Substitutions in a minibinder for a bacterial large polyvalent protein associated domain-containing protein

The surface that the binder covers is made of several β-strands, a loop running from one of them into a short helix, and part of another helix. It offers exposed backbone, aromatic and aliphatic side chains, and charges of both signs. The target is a bacterial large polyvalent protein associated domain-containing protein.

Target sequence: MKFVIQGLKYDTDKMKKIANVKKWYETNSPLVKAIYGNREVGTTYDCELWRSEKGNWLLTHTEDYNKKVGHAITEEEAKSLLMRYAPDIYETEFEEIPEA

The starting design is a minibinder of 92 residues, which meets this surface with two helices and the loop between them.

Starting sequence: SLIIIILIILIIINIIIALKILKKYELEAESEKENNEEVYEEGKEKAEENGEEFDPELYKPQEHYSEDDRIADALFIITVILAILLYYELTN

In silico complex, binder last:
């Protein structure tokens, strides 16, 4: 899969798949927003998290009709997703999580 | 009339499906509420510790026109069309 985001090319063939995670997005339907007003509602995607050799992070998911979608994310968000959904991988890639 | 009965059944089916989608939105939003608040508060604390200006746009949930959004919008449009057809059948 190849994406161009903010002037950078993201090619998953040259990137390492780090984890499977989930990402919740707020609705962007005017009708649904009208029904719920100020309440934040949305839906969750099953996503794949990728890292380039240069340290850039890419989050991908599949939409209707097998459309591939990619989002460039910050390292802070990548850490948060790994801590929530793949904490063992977080400890391999970054640091050991303190015990309670 | 058979046509009138079929249109009523289709409208009811569409409303049931729409209510299930709305319930899914509500359950997922409730599940995500604590995480969204935690991300926002952590961003605020980090900005204060670094002496930086807090930018809330970096920590708000991102928006996306989802598959569920597409289905909900389509069901609304289809239901409006069915209601128009039902009105026509009832008046003619």

All structures and changes in binding described here are computed, and none is measured. Each step makes one or more substitutions in the parent sequence, the best binder so far, and is compared with it.

The first step is N35E, in the binder's first helix, where Asn35 rests against target Arg84. The variant is predicted to bind more weakly and is dropped. Glutamate keeps the contact and adds a salt bridge to the arginine, so the contacts do not explain the loss. An extra ion pair is no guarantee of a gain.

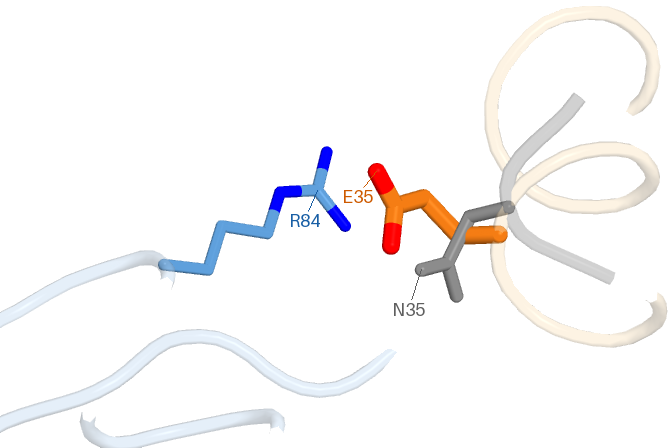
N35E beside target Arg84, with the old side chain gray, the new one orange and target residues blue. These views use one predicted model apiece and draw its polar contacts as dashes; the text goes by what most predictions agree on, which may be fewer bonds.

Step 2 is A29W+Q62K+D69L. In the binder, Ala29 touches target Val41, and loop residue Gln62 lies on target Tyr25 and pairs its backbone with target Glu26. Asp69, in the second helix, hydrogen bonds to target Thr27 and the backbone of target Asn28. The combination is predicted to be strongly deleterious. No reliable bound arrangement emerges, and the blame cannot be assigned to any one substitution.

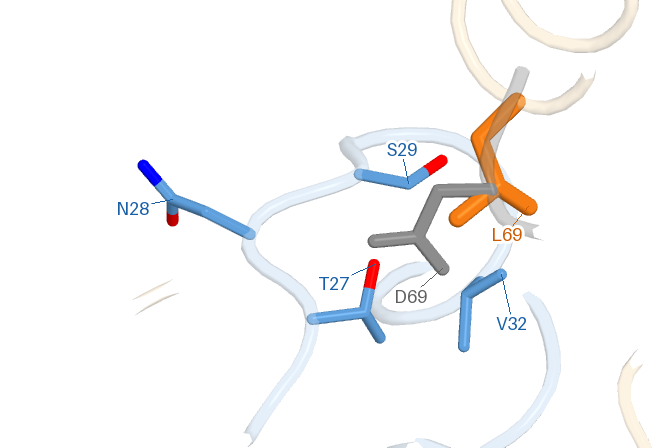
D69L with target Thr27, Asn28, Ser29 and Val32.

Step 3, D73F, replaces a second-helix aspartate that hydrogen bonds to target Ser29. Predicted binding is much weaker, and the binder's position becomes uncertain. Phenylalanine cannot accept that hydrogen bond, and its ring may be too bulky for the site.

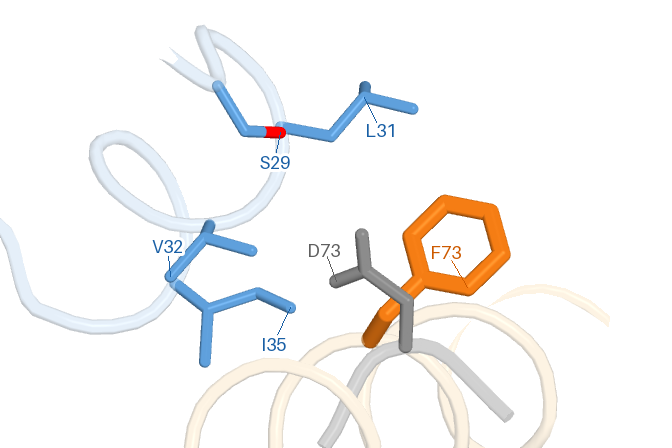
D73F with target Ser29, Leu31, Val32 and Ile35.

Step 4 is Y25M. The binder's Tyr25, in the first helix, lies against target Val32, Val41 and Gly42. This variant is predicted to bind more tightly and becomes the parent sequence. Met25 keeps the contacts with Val41 and Gly42 and forms a backbone hydrogen bond to the latter, while the binder's Leu22 now reaches target Val32. A few contacts elsewhere lapse, but the slimmer, flexible side chain probably lets the helix settle closer.

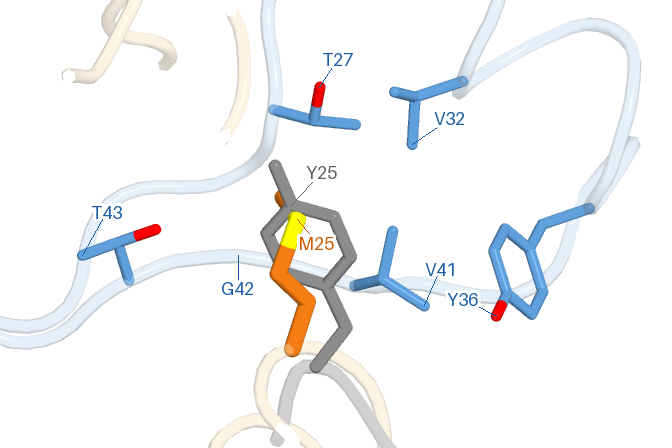
Y25M with target Val32, Tyr36, Val41 and Gly42.

Step 5, L58K, alters a loop leucine that has no lasting contact with the target. The substitution is predicted to be neutral and is not kept. Lysine finds no steady partner either, which fits the lack of effect, although the binder's Arg70 regains a salt bridge to target Asp64.

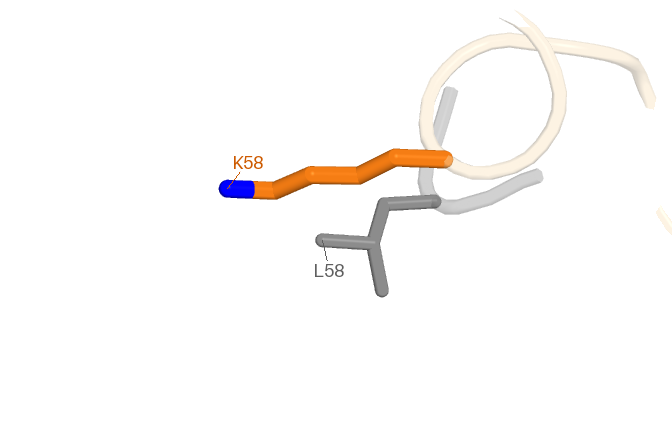
L58K, with no target residue near enough to be drawn.

Step 6 is L22R+E26Y+E63D. The binder's Leu22 sits against target Val32 and Tyr36, and its Glu26 touches that tyrosine and pairs with target Arg39. Its Glu63, in the loop, touches target Asn28 and pairs with target Lys33. The variant is predicted to bind far more weakly, with no dependable placement. Putting a charge on a hydrophobic patch, removing one salt bridge and shortening the acid in another could each contribute.

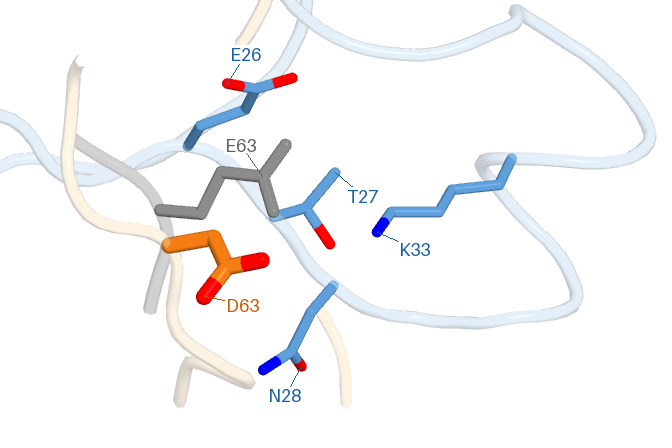
E63D with target Glu26, Thr27, Asn28 and Lys33.

Step 7, D69W, changes only the aspartate that bonds to target Thr27 and Asn28 and lies against target Ser29. It is predicted to be severely deleterious, and no convincing complex forms. The small carboxylate appears to fit the hydrogen bond donors of this target loop in a way that an indole cannot. The loss of Asp69 might therefore have been enough to account for step 2.

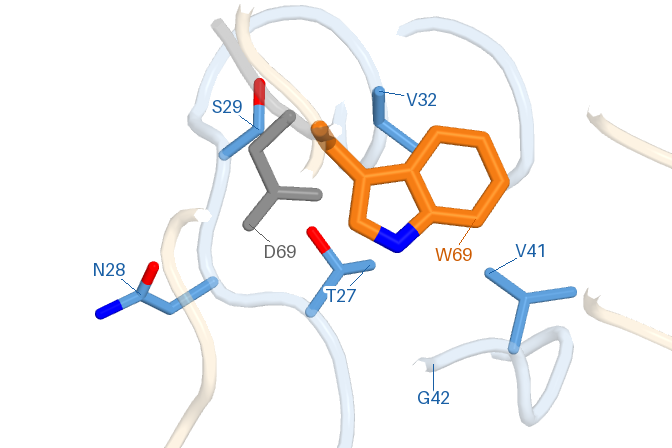
D69W with target Thr27, Asn28, Ser29 and Val32.

In step 8, E63F replaces the binder glutamate that pairs with target Lys33 but also lies near the like charge of target Glu26. Much weaker binding is predicted. The ring touches target Glu26, Asn28 and Lys33, but the salt bridge is gone, as is the backbone bond from the binder's Met25 to target Gly42. The attraction to the lysine seems to be worth more than relief from the repulsion.

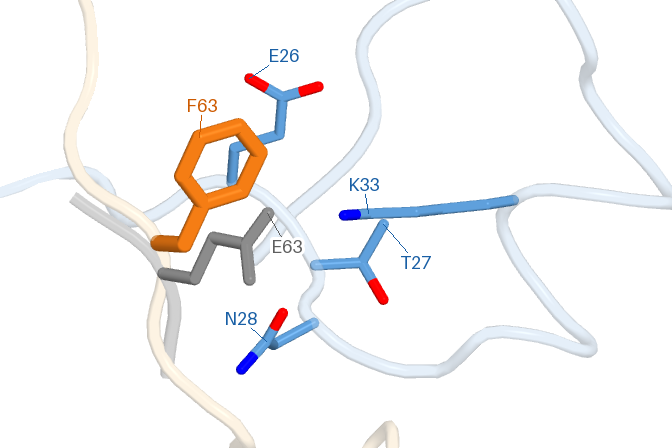
E63F with target Glu26, Asn28 and Lys33.

Step 9 is E28I, at a first-helix glutamate that hydrogen bonds to the backbone of target Thr44. The substitution is predicted to be deleterious. Isoleucine leans on target Thr43 instead, and several polar links disappear, again including the one between binder Met25 and target Gly42. The glutamate probably helps hold the helix against this strand.

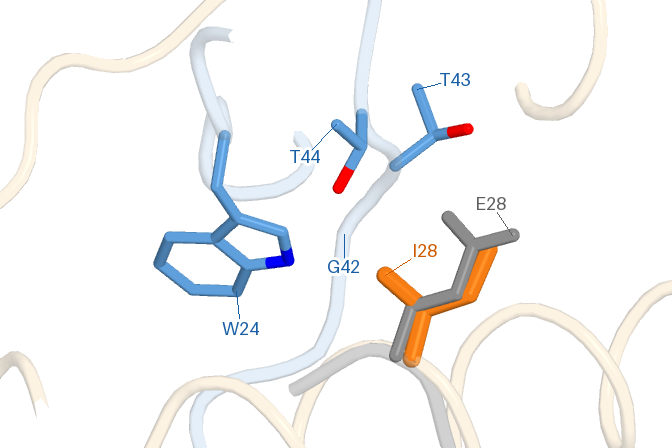
E28I with target Trp24, Gly42, Thr43 and Thr44.

Step 10 is N36A+Y59L+R70N. The binder's Asn36 touches target Trp24 and hydrogen bonds to target Glu40, its Tyr59 hydrogen bonds to target Glu76, and its Arg70 pairs with target Glu63. This variant is predicted to bind much more weakly. Ala36 and Asn70 have no steady partners, and Leu59 merely rests on target Thr74. Each substitution removes a polar link to an acidic residue, though their separate costs are unknown.

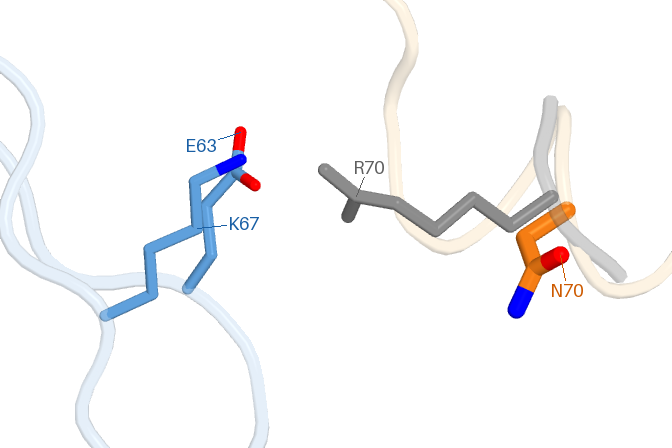
R70N with target Glu63 and Lys67.

Step 11, D69K, reverses the charge of the aspartate bonded to target Thr27 and Asn28. The prediction is for far weaker binding, without a well-defined complex. Lysine is polar, but it is long and its amino group donates hydrogen bonds. Together with the leucine and tryptophan variants, this suggests that the site needs a compact acceptor.

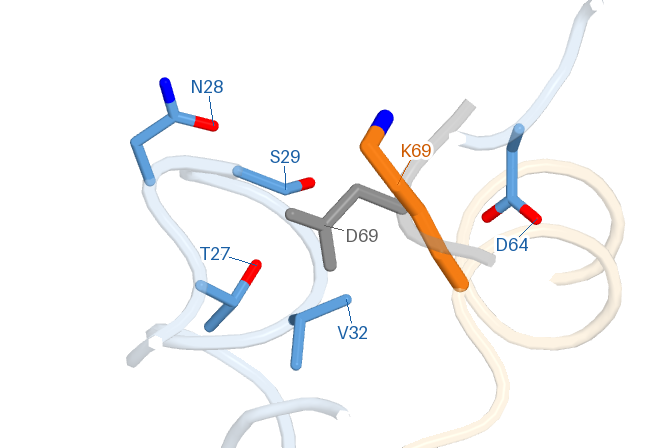
D69K with target Thr27, Asn28, Ser29 and Asp64.

Step 12 is L22R+M25Q+E63H. The binder's Leu22 and Met25 cover target Val32, Tyr36, Val41 and Gly42, while its Glu63 pairs with target Lys33. The set is predicted to be strongly deleterious, and the binder cannot be placed with confidence. Polar side chains on the hydrophobic patch and loss of the salt bridge are both plausible causes. L22R also appeared in step 6, but has not been tested alone.

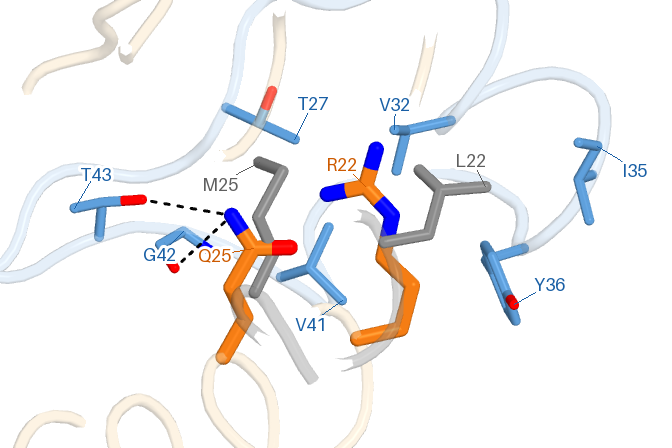
M25Q and L22R with target Val32, Ile35, Tyr36, Val41 and Gly42.

Step 13, Y65H, changes a loop tyrosine that lies over target Asn28 and Ser29. The variant is predicted to bind far more weakly, and its position on the target is unresolved. The smaller, more polar imidazole may cover this stretch of the target loop too poorly.

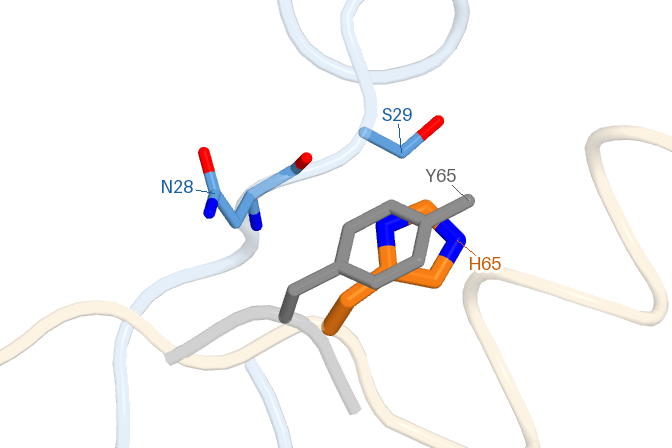
Y65H with target Asn28 and Ser29.

Step 14 is H64Y. The binder's His64 sits among target Tyr25, Tyr45, His61 and Val69, hydrogen bonds to target Glu63, and pairs its backbone with target Glu26 and Asn28. The substitution is predicted to be beneficial and is carried into the parent sequence. Tyrosine preserves these interactions and also packs against target Glu63 and His71. The larger ring probably fills this aromatic pocket better while still offering a hydrogen bonding group.

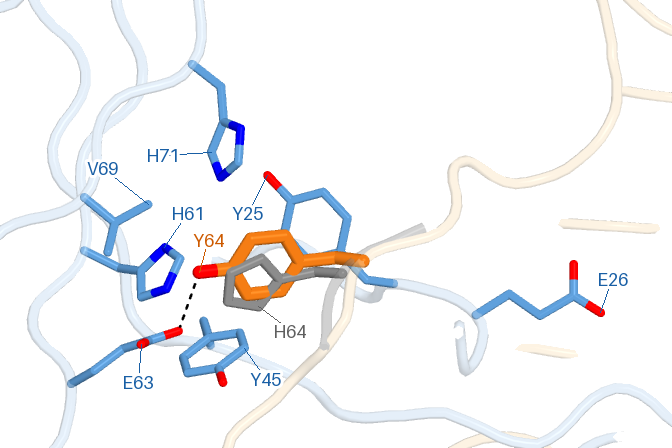
H64Y with target Tyr25, Tyr45, His61, Glu63, Val69 and His71.

Step 15, Y65F, removes the hydroxyl from the ring lying over target Asn28 and Ser29. Predicted binding is essentially unchanged, and the parent keeps its tyrosine. Phenylalanine makes the same contacts. Read alongside Y65H, this suggests that the six-membered ring matters and the hydroxyl is dispensable.

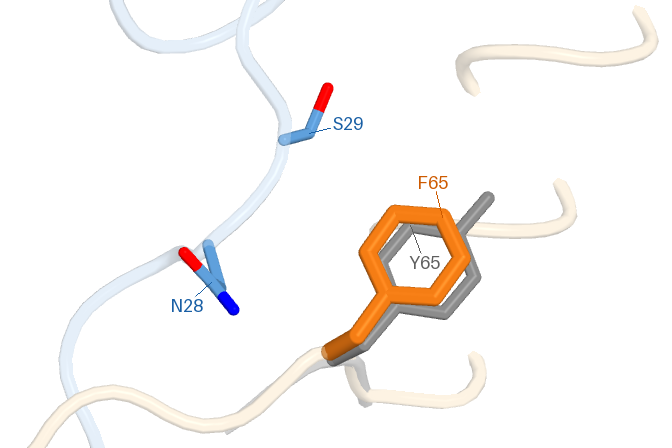
Y65F with target Asn28 and Ser29.

Step 16 is S31P+E42A+L58K. None of the old residues, Ser31 and Glu42 in the first helix or Leu58 in the loop, has a steady contact with the target. The variant is predicted to bind more tightly, and all three substitutions enter the parent sequence. Pro31 grazes target Arg84, Ala42 meets target Glu76, and Lys58 rests on target Thr74. The binder's Asn35 and Val39 also engage target Ser80 and Glu77, respectively. Removing a negative charge may let the helix approach this acidic patch, but no single substitution can be credited, and L58K alone was predicted to be neutral.

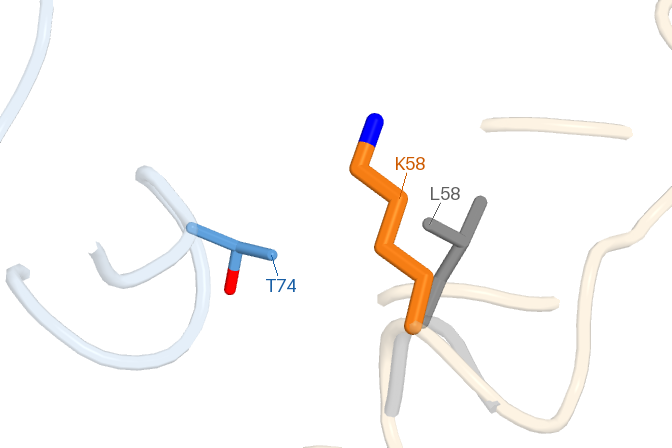
L58K beside target Thr74, with the old binder laid onto the new pose.

Step 17 is Y64I+E67R+D73M. The binder's Tyr64 occupies the aromatic pocket, its Glu67 makes a backbone hydrogen bond to target Tyr45 and lies near target Glu63 and Asp64, and its Asp73 bonds to target Ser29. A large loss of binding is predicted. Ile64 keeps the backbone pairing but, of the pocket residues, touches only target Tyr25. Arg67 lies against target Tyr65 without forming a salt bridge, and Met73 trades its predecessor's hydrogen bond for contact with target Pro30 and Leu31. The emptier pocket and the missing bond to Ser29 are likely contributors, in line with steps 14 and 3.

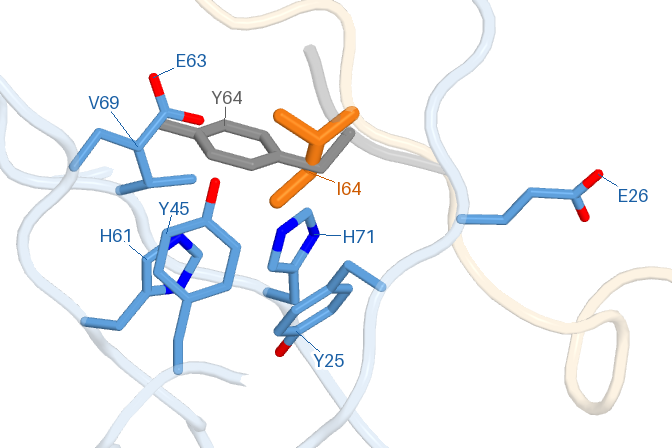
Y64I with target Tyr25, Tyr45, His61, Val69 and His71.

In step 18, A29F enlarges a first-helix alanine tucked against target Trp24 and Val41. It is predicted to be highly deleterious. Phenylalanine touches target Arg39 and Val41, while the binder's Leu22 loses target Tyr36 and its Met25 loses Val41. The ring seems to push the helix out of place, as the tryptophan of step 2 may also have done.

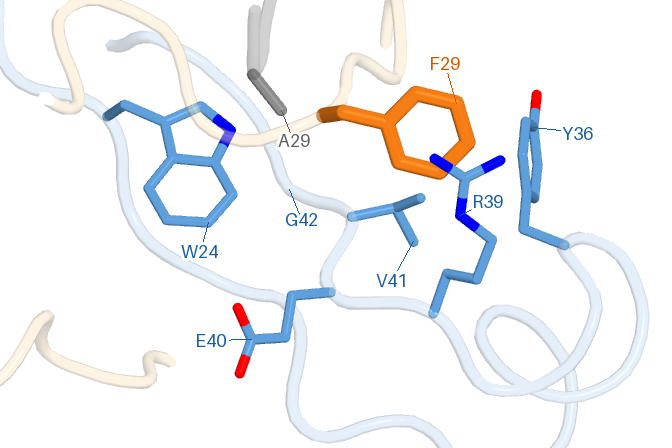
A29F with target Trp24, Tyr36, Arg39 and Val41.

Step 19 is E32G+N36M+Q62Y. The binder's Glu32 lies on target Trp24 and pairs with target Arg84, and its Asn36 only brushes target Trp24 and Glu40. Its Gln62 hydrogen bonds to target Lys23 and the backbone of target Ala72. The variant is predicted to bind much more weakly. Gly32 and Met36 make only glancing contacts, and Tyr62 keeps the backbone pairing and reaches target His71 but loses the bonds to Lys23 and Ala72. The lost polar links may be responsible, and glycine may also loosen the helix.

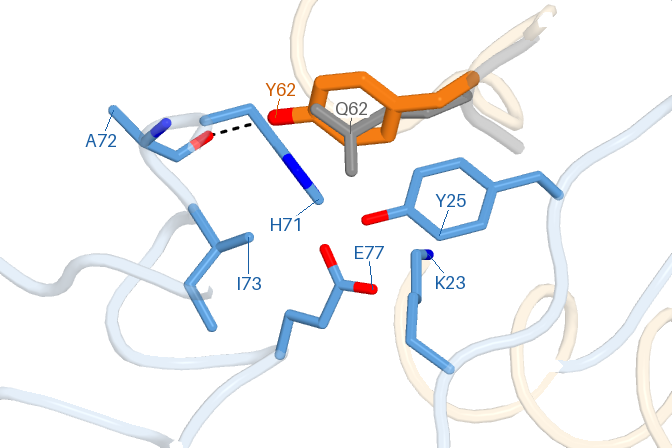
Q62Y with target Lys23, Tyr25, His71 and Ala72.

The best design is thus the product of step 16, carrying Y25M+S31P+E42A+L58K+H64Y. It is predicted to bind far more tightly than the starting design, with a confidently modelled interface.

Final sequence: SLIIIILIILIIINIIIALKILKKMELEAEPEKENNEEVYEAGKEKAEENGEEFDPEKYKPQEYYSEDDRIADALFIITVILAILLYYELTN

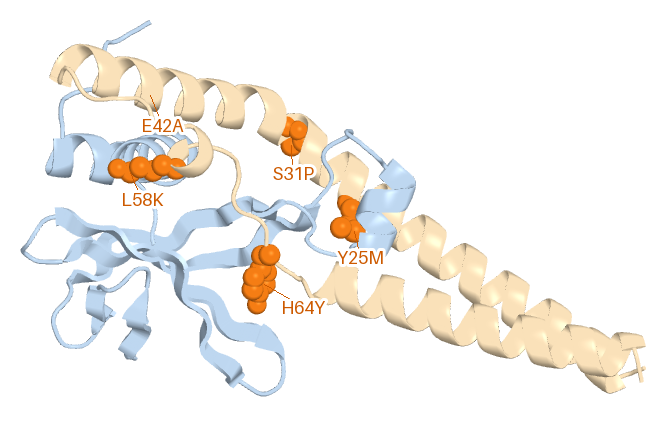
The final complex, with the target pale blue, the binder pale orange, and side chains that differ from the start as orange spheres.

For this target, the predictions favor a binder loop that pairs its backbone with target Glu26 and Asn28. That loop does best with tyrosine at 64 to fill the aromatic pocket, tyrosine or phenylalanine at 65, and glutamate at 63 facing target Lys33. In the second helix, they favor aspartates at 69 and 73 to hydrogen bond with the target loop from Thr27 to Ser29.

Along the first helix, the predictions favor methionine at 25 over the patch around target Val41, a small residue at 29, and glutamate at 28 to bond with the target backbone. Leu22, Glu26, Glu32, Tyr59, Gln62 and Arg70 of the binder seem worth keeping, though they were changed only in combinations, and Pro31, Ala42 and Lys58 are supported only as a set. The changes to avoid are bulk at 29, histidine at 65, glutamate at 35, a reversed charge at 69, and hydrophobic side chains in place of the acids at 28, 63, 69 and 73.